# Mutational analysis of a nanobody designed against a TetR-family regulator

The target was a TetR-family transcriptional regulator from Paenibacillus, possibly a single domain of it. The binding site was largely helical and mixed hydrophobic patches with charged side chains. All structures and binding effects described here came from computation rather than measurement.

Target sequence: MERQIEKQHQMRQKLTNRLLLHVRKNGFQGLKMDEISKIMDISRATLYKYFSTKEDIITFIVSAFVEYIHEIIEDSDSDQLFVQRFQQTFEQTILLKEYITDIFLRELENSYPENYERLKEAMKQREDQELAFYDEGIKEGFFNKIDGRLIIMQDEILSNVLDVKYLMENHLTVYQVLFDYYTLKKFQLFKPDKIKMMDDNLMIPRIEHMAQKISKNLY

Starting nanobody sequence: EVQLVESGGGLVQAGGSLRLSCAASGFTIDDSLITWYRQAPGKEREWVAAITDDDRTRYADSVKGRFTISRDNSKNTVYLQMNSLKPEDTAVYYCNVLPEIMDLISRDYWGQGTQVTVSS

Predicted complex (target, then binder):
Amino acid sequence: MERQIEKQHQMRQKLTNRLLLHVRKNGFQGLKMDEISKIMDISRATLYKYFSTKEDIITFIVSAFVEYIHEIIEDSDSDQLFVQRFQQTFEQTILLKEYITDIFLRELENSYPENYERLKEAMKQREDQELAFYDEGIKEGFFNKIDGRLIIMQDEILSNVLDVKYLMENHLTVYQVLFDYYTLKKFQLFKPDKIKMMDDNLMIPRIEHMAQKISKNLY
Amino acid sequence: EVQLVESGGGLVQAGGSLRLSCAASGFTIDDSLITWYRQAPGKEREWVAAITDDDRTRYADSVKGRFTISRDNSKNTVYLQMNSLKPEDTAVYYCNVLPEIMDLISRDYWGQGTQVTVSS
């Protein structure tokens, strides 16, 4: 019985992921339930088995984003905590920028303002946690003394570089761009003697996986 | 319930072989990035091998040519074949699964680990 509930939740996740791939580009405001069922590649009857309304579907997506935003690495009392947190934050930033698009946010605010406020508050809390993380790293001698707000603002460049025209014109892959951006942030943030302690090999398969999926979204 | 269970560890003489398994339940591994990590006592966890959803493989330099990662989607299981084992391969080996990006299962799943001890 508990396994049945978990299987239903996993199917809801799978279906909403298919919709999110469409919605991130095109929005959801003009979609009706029968169009959504086609995007999810299921019958209307099956769709209504999992979701009663379009709002229920969008609420499920927002809840998934909020949950992901609130992930925290447990403190292990390790000098590597700053490295692990940096790497986690980098991955989160890439995924959030890829899926929480301007059109999604605008339509969310217009159509479902309570869900918009939930997501907005979670994003604000994450930003505050990032700033505190950067301040602590400076205090503990791990990070260069750079205003954390500038480091966060710099992430806005991702929408410009993860662009089909830019990538094609410059003969770049998503992987190349992501790994170079990881490298750029690493050298900006960490003091030189701390960089020697970092093992980028932990990130290679993760960046490759993100790049592969983002490439599928672009084309 | 989502679970990953590693098995196949043990004590082996230098030059020997072991085959580790990572069996998944509660989800399918078909679209996942699957990675083996290891952690020796007093050291940081290090990456060992990875296999993508389209079966491309990558290996850490320290294990290239000796270790082979593979998957069997019909058994929902990933394998790490470890040959020509050395004492420095002694560690707890962990299976990590990263599912499709941006579904609720997209969080990392970790197994509990399996001990590999290579005696000289």
């Amino acid at each position: 019985m508990e396994r049945q509930i978990e299987k239903q939740h996993q199917m809801r996740q799978k279906l909403t992921n298919r919709l999110l791939l469409h919605v991130r580009k095109n929005g959801f405001q003009g979609l009706k339930m029968d169009e959504i069922s086609k995007i999810m590649d299921i019958s209307r009857a099956t769709l209504y088995k999992y979701f009663s309304t379009k709002e229920d579907i969008i609420t499920f997506i927002v809840s998934a984003f909020v949950e992901y935003i609130h992930e925290i690495i447990e403190d292990s009392d390790s000098d590597q905590l700053f490295v692990q947190r940096f790497q986690q934050t980098f991955e989160q930033t890439i995924l959030l920028k890829e899926y929480i698009t301007d059109i999604f946010l605008r339509e969310l605010e217009n159509s479902y303002p309570e869900n918009y406020e939930r997501l907005k508050e979670a994003m604000k809390q994450r930003e505050d946690q990032e700033l505190a993380f950067y301040d602590e790293g400076i205090k503990e001698g791990f990070f260069n003394k750079i205003d954390g707000r500038l480091i966060i603002m710099q992430d806005e460049i991702l929408s410009n570089v993860l662009d089909v025209k830019y990538l094609m014109e410059n003969h770049l892959t998503v992987y190349q761009v992501l790994f170079d951006y990881y490298t750029l942030k690493k050298f900006q943030l960490f003091k030189p003697d701390k960089i020697k302690m970092m093992d980028d090999n932990l990130m290679i398969p993760r960046i490759e996986h993100m790049a592969q999926k983002i490439s599928k979204n672009l084309y | 319930e989502v679970q990953l269970v590693e098995s196949g560890g043990g004590l082996v003489q230098a030059g020997g072989s072991l085959r580790l398994s990572c069996a998944a339940s509660g989800f399918t591994i078909d679209d996942s990035l699957i990675t083996w990590y290891r952690q020796a006592p007093g050291k940081e966890r290090e990456w060992v091998a990875a296999i993508t959803d389209d079966d491309r493989t990558r290996y850490a330099d320290s294990v290239k040519g000796r270790f082979t990662i593979s998957r069997d989607n019909s058994k929902n299981t990933v394998y790490l074949q470890m040959n020509s084992l050395k004492p420095e391969d002694t560690a707890v080996y962990y299976c990590n699964v990263l599912p499709e990006i941006m579904d609720l299962i997209s969080r990392d799943y970790w197994g509990q680990g399996t001990q590999v001890t290579v005696s000289s």

Numbering ran sequentially along each chain, not by an antibody scheme. Initially, binder L33 in CDR1 lay against target P205, R206 and H209, while framework residues Y37 and W47 covered target L202. CDR2 formed salt bridges with target E208, K213 and K216, and CDR3 combined hydrophobic contacts with salt bridges to target E71, R206 and K213. Each mutant was built from and compared with the current lead, the best design up to that point.

## 1. T52K/R107A

For T52K/R107A, predicted binding was worse than for the starting design. Binder T52 had grazed target Q212, and R107 had formed a salt bridge with target E71. Alanine could not keep that bridge, but the mutant could not be placed reliably, so the cause remained uncertain.

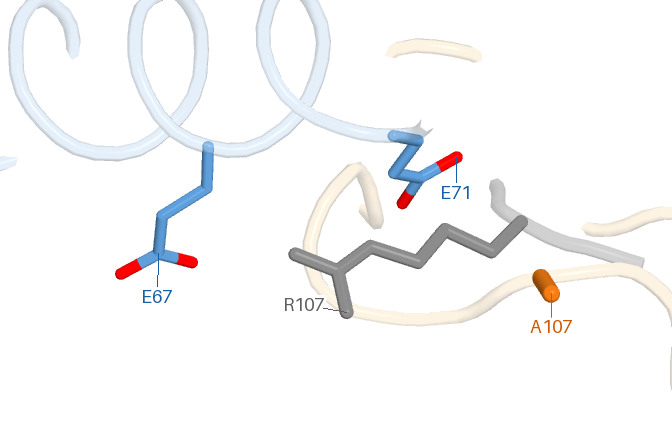
R107A near target E67 and E71, with the old side chain in gray, the new one in orange and target residues in blue. Dashes in these pictures mark polar contacts in a single prediction; the text goes by what most predictions agree on, which may be fewer bonds.

## 2. L33V/R58P/L104E

When L33V/R58P/L104E was applied, computed binding went down. Binder L33 had rested on target P205, R206 and H209, R58 had paired with target E208, and L104 had contacted target A64. No dependable pose emerged. A shorter side chain, a backbone-restricting proline or a charge beside a nonpolar surface could each have contributed.

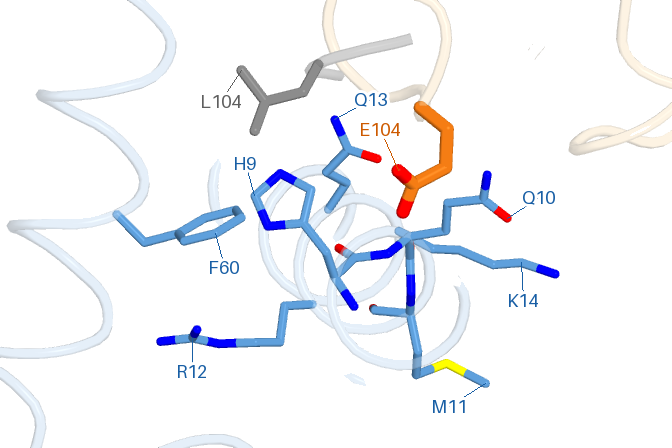
L104E, overlaid on the earlier pose, near target Q10, Q13, K14 and F60.

## 3. L98D/L104P

Against the target, L98D/L104P made for a worse predicted binder. The two leucines had contacted target H209 and A64, respectively. Losing both may have cost packing or distorted CDR3, although the mutant's position was too uncertain to tell.

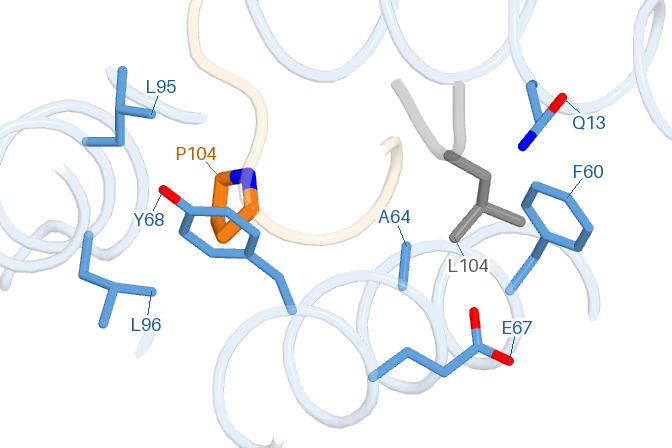
L104P, overlaid on the earlier pose, near target A64, Y68 and L95.

## 4. R56G/N96E/I105G

The predicted binding outlook for R56G/N96E/I105G was negative. Binder R56 had formed a salt bridge with target E208, whereas N96 and I105 had only brushed target R206 and Q13. The complex was not modelled with confidence, so the lost positive charge and the flexibility of two glycines were only candidate explanations.

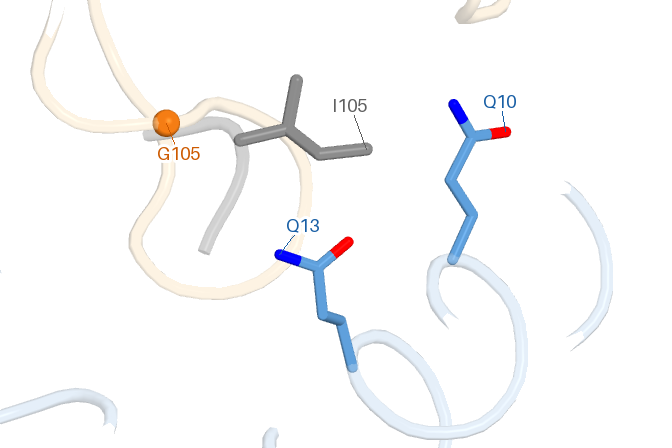
I105G, overlaid on the earlier pose, near target Q10 and Q13.

## 5. I105L/R107G

I105L/R107G was tried, and modelled binding held about steady. Binder residue 105 exchanged a marginal contact with target Q13 for packing against target F65 and Y68. G107 replaced the salt bridge to target E71 with a backbone hydrogen bond. Gains and losses may have balanced, and the starting design remained the current lead.

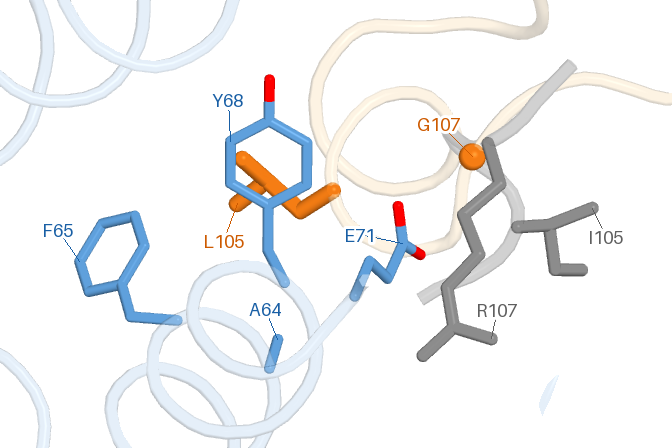
I105L/R107G near target F65, Y68 and E71, with the old binder overlaid on the new pose.

## 6. L33H/E100Y

The predicted effect of L33H/E100Y was a looser hold on the target. A polar ring replaced the leucine beside target P205, R206 and H209, and tyrosine removed the charge that had paired with target K213. Without a trustworthy pose, neither mutation could be singled out.

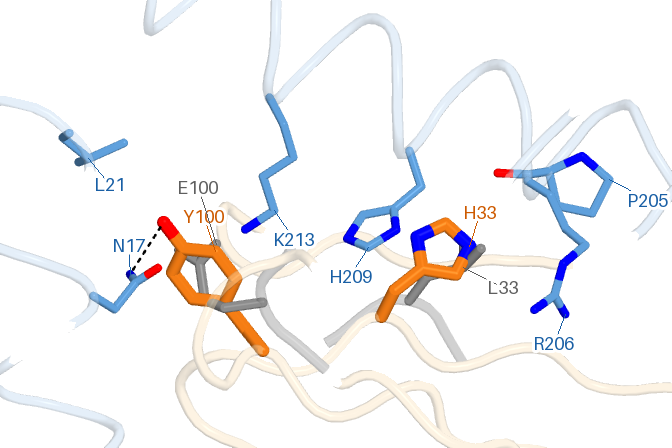
L33H/E100Y with target P205, R206, H209 and K213.

## 7. I101D/M102Y/L104Y

For I101D/M102Y/L104Y, predicted binding stayed about where it was, and the current lead was kept. In a shifted pose, binder D101 gave up the isoleucine's packing against target L95, Y99, M210 and K213, and CDR2 lost polar contacts. Binder Y102 met target L95, while Y104 spread across target L20, A64, F65, Y68 and Y99. This aromatic packing plausibly offset the losses.

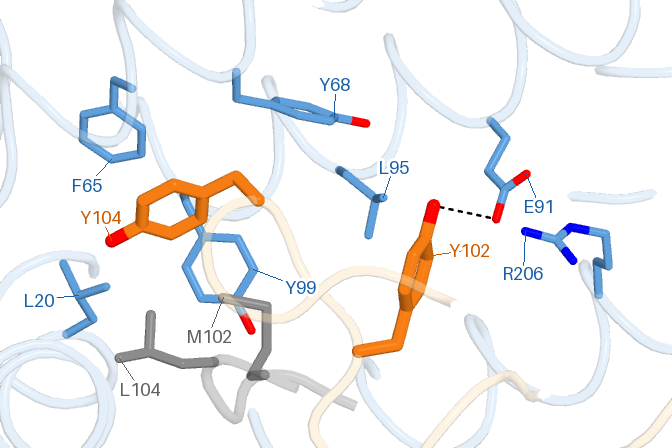
M102Y/L104Y near target L20, F65, Y68, L95 and Y99, with the old binder overlaid on the new pose.

## 8. L33I/P99A/R107L

When L33I/P99A/R107L was introduced, computed binding fell, and no reliable pose was found. The mutations altered side-chain branching beside target P205, removed a proline that had skimmed target H209, and eliminated the charge facing target E71. Every replacement of binder L33 had accompanied a loss, suggesting a shape preference, though none was tested alone.

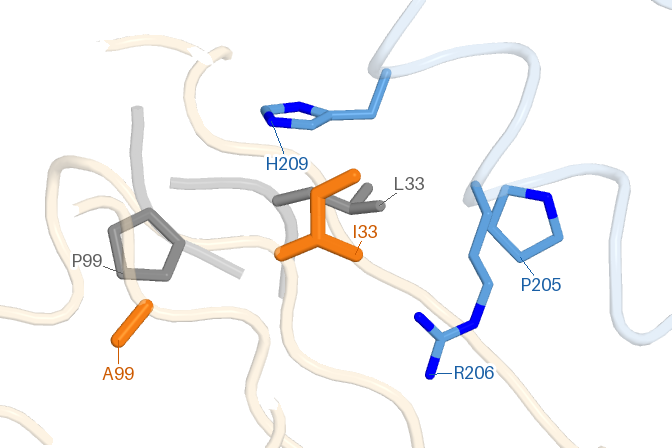
L33I/P99A with target P205, R206 and H209.

## 9. T52Q/R107K

T52Q/R107K made for a better predicted binder and became the current lead. Where T52 had hardly reached target Q212, Q52 hydrogen-bonded to target E208 and the P205 backbone and lay against H209. Binder K107 kept only a faint contact with target E71, and I101 left target Y99. The longer reach at position 52 therefore seemed the likelier source of the gain, although it was not isolated.

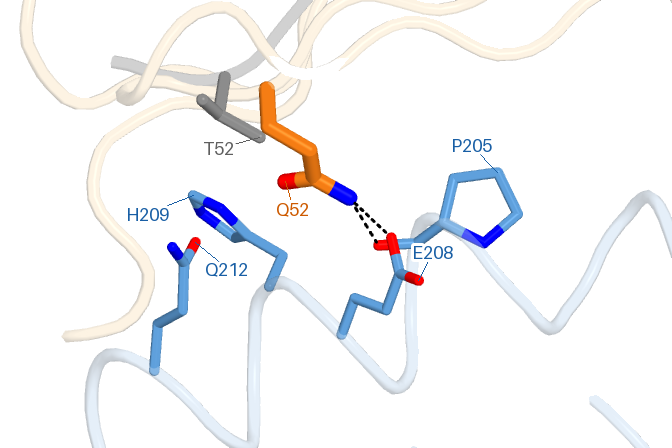
T52Q with target P205, E208, H209 and Q212.

## 10. L104E/I105V

The computed binding outlook for L104E/I105V was unfavorable. In the current lead, L104 sat against target L20, A64 and F65, whereas E104 found no stable contact. Binder residue 105 moved from target Q13 and A64 to Y68, and E100 gained a salt bridge with target K213. These contacts apparently did not compensate for vacating a hydrophobic patch poorly suited to a carboxylate.

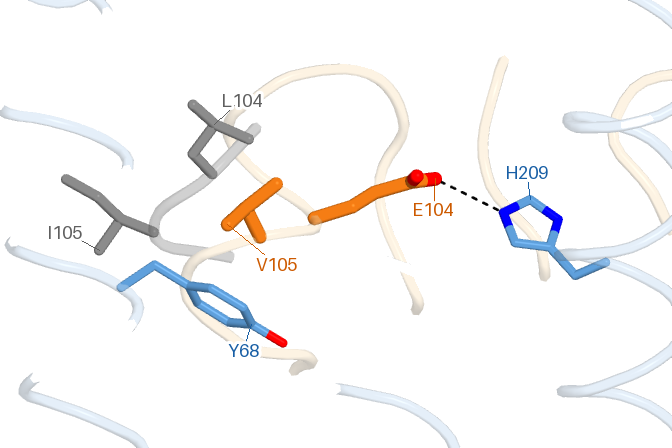
L104E/I105V with target Y68 and H209, with the old binder overlaid on the new pose.

## 11. S32P/D103L/L104Q

S32P/D103L/L104Q was tried, and modelled binding dropped sharply. Binder S32 and D103 had made only glancing contacts, while L104 had occupied the patch formed by target L20, A64 and F65. A polar glutamine there, or a proline in CDR1, may have been disruptive, but no credible pose was available to check.

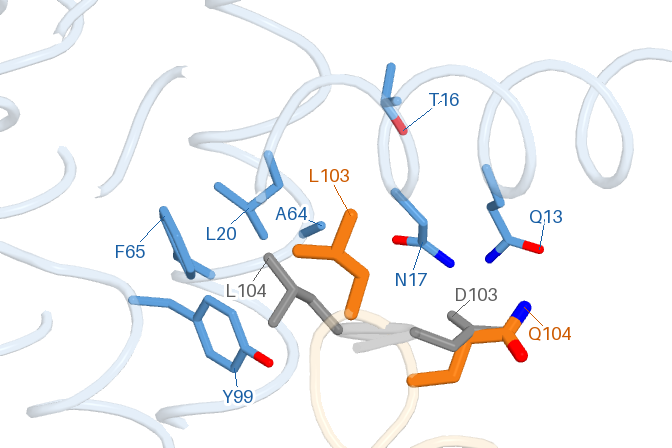
D103L/L104Q, overlaid on the earlier pose, near target N17, L20, A64 and F65.

## 12. I101W/D108Y

The expected effect of I101W/D108Y was a looser hold. Binder I101 had no steady partner in the current lead, and W101 reached target Q10 and K14. Y108 still touched target R206 but could not form the aspartate's salt bridge. Binder L33 and Q52 also lost contacts with target P205, and these losses seemingly outweighed new polar contacts along CDR3.

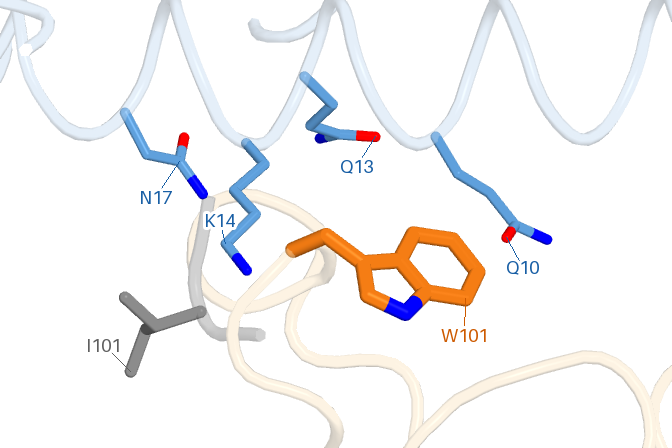
I101W near target Q10, Q13, K14 and N17, with the old binder overlaid on the new pose.

## 13. E100D/S106N

For E100D/S106N, predicted binding improved, and both mutations were carried forward. E100 had lacked a stable contact in the current lead, whereas the shorter D100 settled against the positively charged target K213. N106 reached target L95, where serine had only grazed target Y68. New hydrogen bonds, from binder R56 to target Q212 and from the binder I101 backbone to target Y99, suggested a better-seated interface.

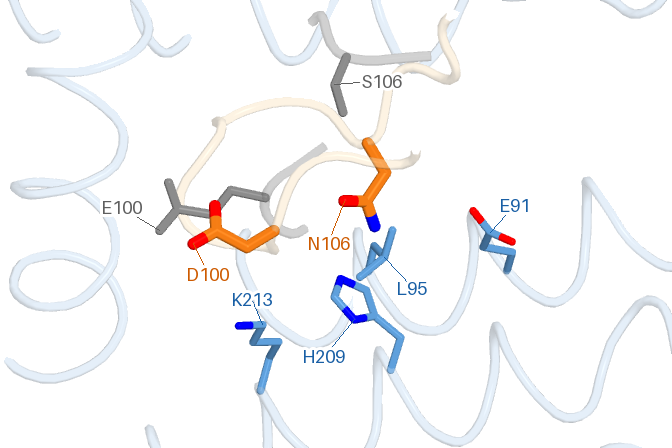
E100D/S106N with target E91, L95, H209 and K213.

## 14. D31N/I105L/N106Y

When D31N/I105L/N106Y was applied, computed binding went up, and this mutant became the current lead. Binder N31 turned a marginal contact with target K213 into a backbone hydrogen bond. Y106 stayed on target L95, while L105 lost the packing against target Y68. Elsewhere, binder L98 gained a backbone hydrogen bond to target H209, and I101 and M102 met target I214 and L20. The benefit may thus have been spread across the loops.

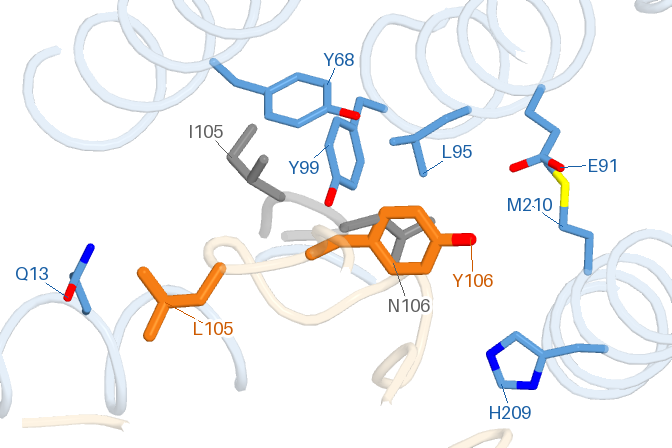
I105L/N106Y with target Q13, Y68, L95, H209 and M210.

## 15. Q52A/D103Y

Q52A/D103Y made for a far worse predicted binder. A52 lost the glutamine's hydrogen bond to the target P205 backbone and its packing against H209. Y103 traded a hydrogen bond with target N17 for contact with K14. Backbone hydrogen bonds from binder N31, L98 and I101 also disappeared, suggesting a disturbance well beyond the mutated sites.

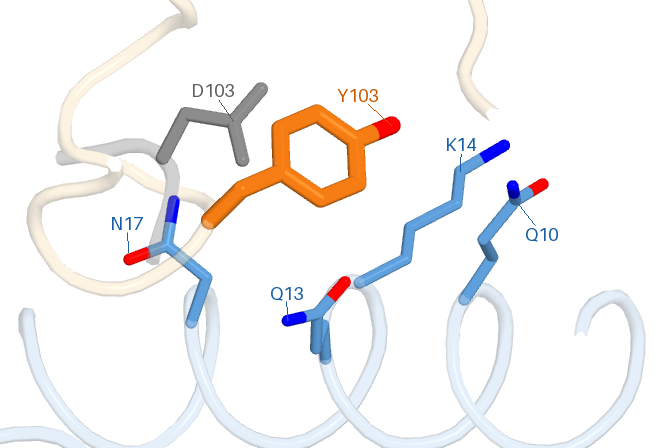
D103Y with target Q10, Q13, K14 and N17.

## 16. M102L/L104G

The predicted binding outlook for M102L/L104G was strongly negative. Binder residue 102 moved from target L20 and R24 to N17 and L21. G104, having no side chain, abandoned the leucine's packing against target N17, L20, A64 and F65. The pose shifted, and backbone hydrogen bonds to target H209 and K213 were lost, consistent with L104 having helped to anchor CDR3.

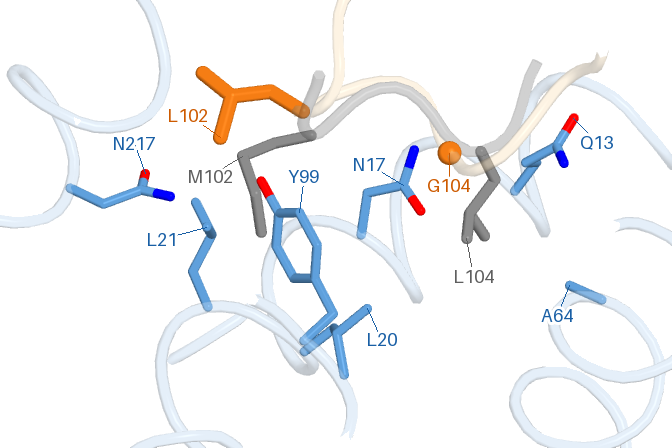
M102L/L104G with target Q13, N17, L20, L21 and A64.

## 17. Q52L/R58F/M102L

Q52L/R58F/M102L was tried, and modelled binding rose, so all three mutations were kept. L52 gave up a hydrogen bond but lay along target P205, E208 and H209. F58 exchanged the salt bridge with target E208 for packing against P205, while binder R56 continued to pair with E208. L102 only brushed target N17 and L21, where methionine had contacted L20 and R24. Nonpolar coverage around target P205 was a plausible, though not isolated, explanation.

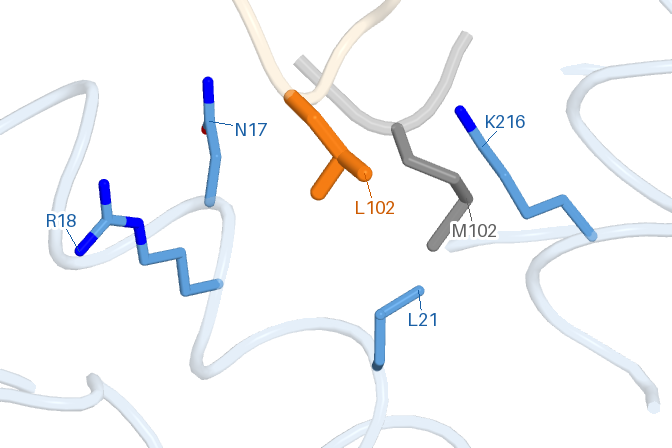
M102L near target N17, R18, L21 and K216, with the old binder overlaid on the new pose.

## Final design

Mutant 17 was the best design overall, with a confidently modelled interface and far better predicted binding than the start. It carried D31N/T52L/R58F/E100D/M102L/I105L/S106Y/R107K.

Final nanobody sequence: EVQLVESGGGLVQAGGSLRLSCAASGFTIDNSLITWYRQAPGKEREWVAAILDDDRTFYADSVKGRFTISRDNSKNTVYLQMNSLKPEDTAVYYCNVLPDILDLLYKDYWGQGTQVTVSS

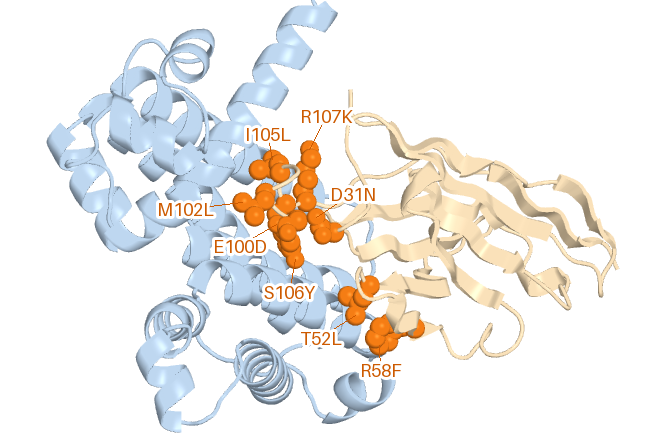
The final complex, with the target in pale blue, the binder in pale orange and side chains that differ from the start as orange spheres.

## What the predictions favored

Because mutations were always combined, preferences at individual positions remained inferences. The predictions favored nonpolar coverage of the target helix around P205 and H209, supplied by binder L33, L52, F58 and L98, with framework Y37 and W47 on target L202. At binder position 52, uncharged side chains long enough to reach this helix accompanied gains, whereas alanine and lysine accompanied losses. An aromatic residue at binder position 106 spanned target L95, H209 and M210, while I101 and L105 met target Y99 and Y68.

Complementary charges completed the interface. Binder D53 and D100 faced target K213, D108 faced target R206, and R56 and K107 paired with target E208 and E71. Backbone hydrogen bonds from binder N31 to target K213 and from binder L98 to target H209 appeared with a gain and vanished in two large losses.

Binder position 104 appeared to need a large, mostly hydrophobic side chain. Tyrosine was tolerated, but every mutant carrying glutamate, glutamine, proline or glycine there fared worse. L104 was not among the final contacts, so direct packing may not fully explain this pattern. The predictions argued against those substitutions, against replacing binder L33, and against adding bulky rings at the expense of the polar contacts made by binder D103 or D108.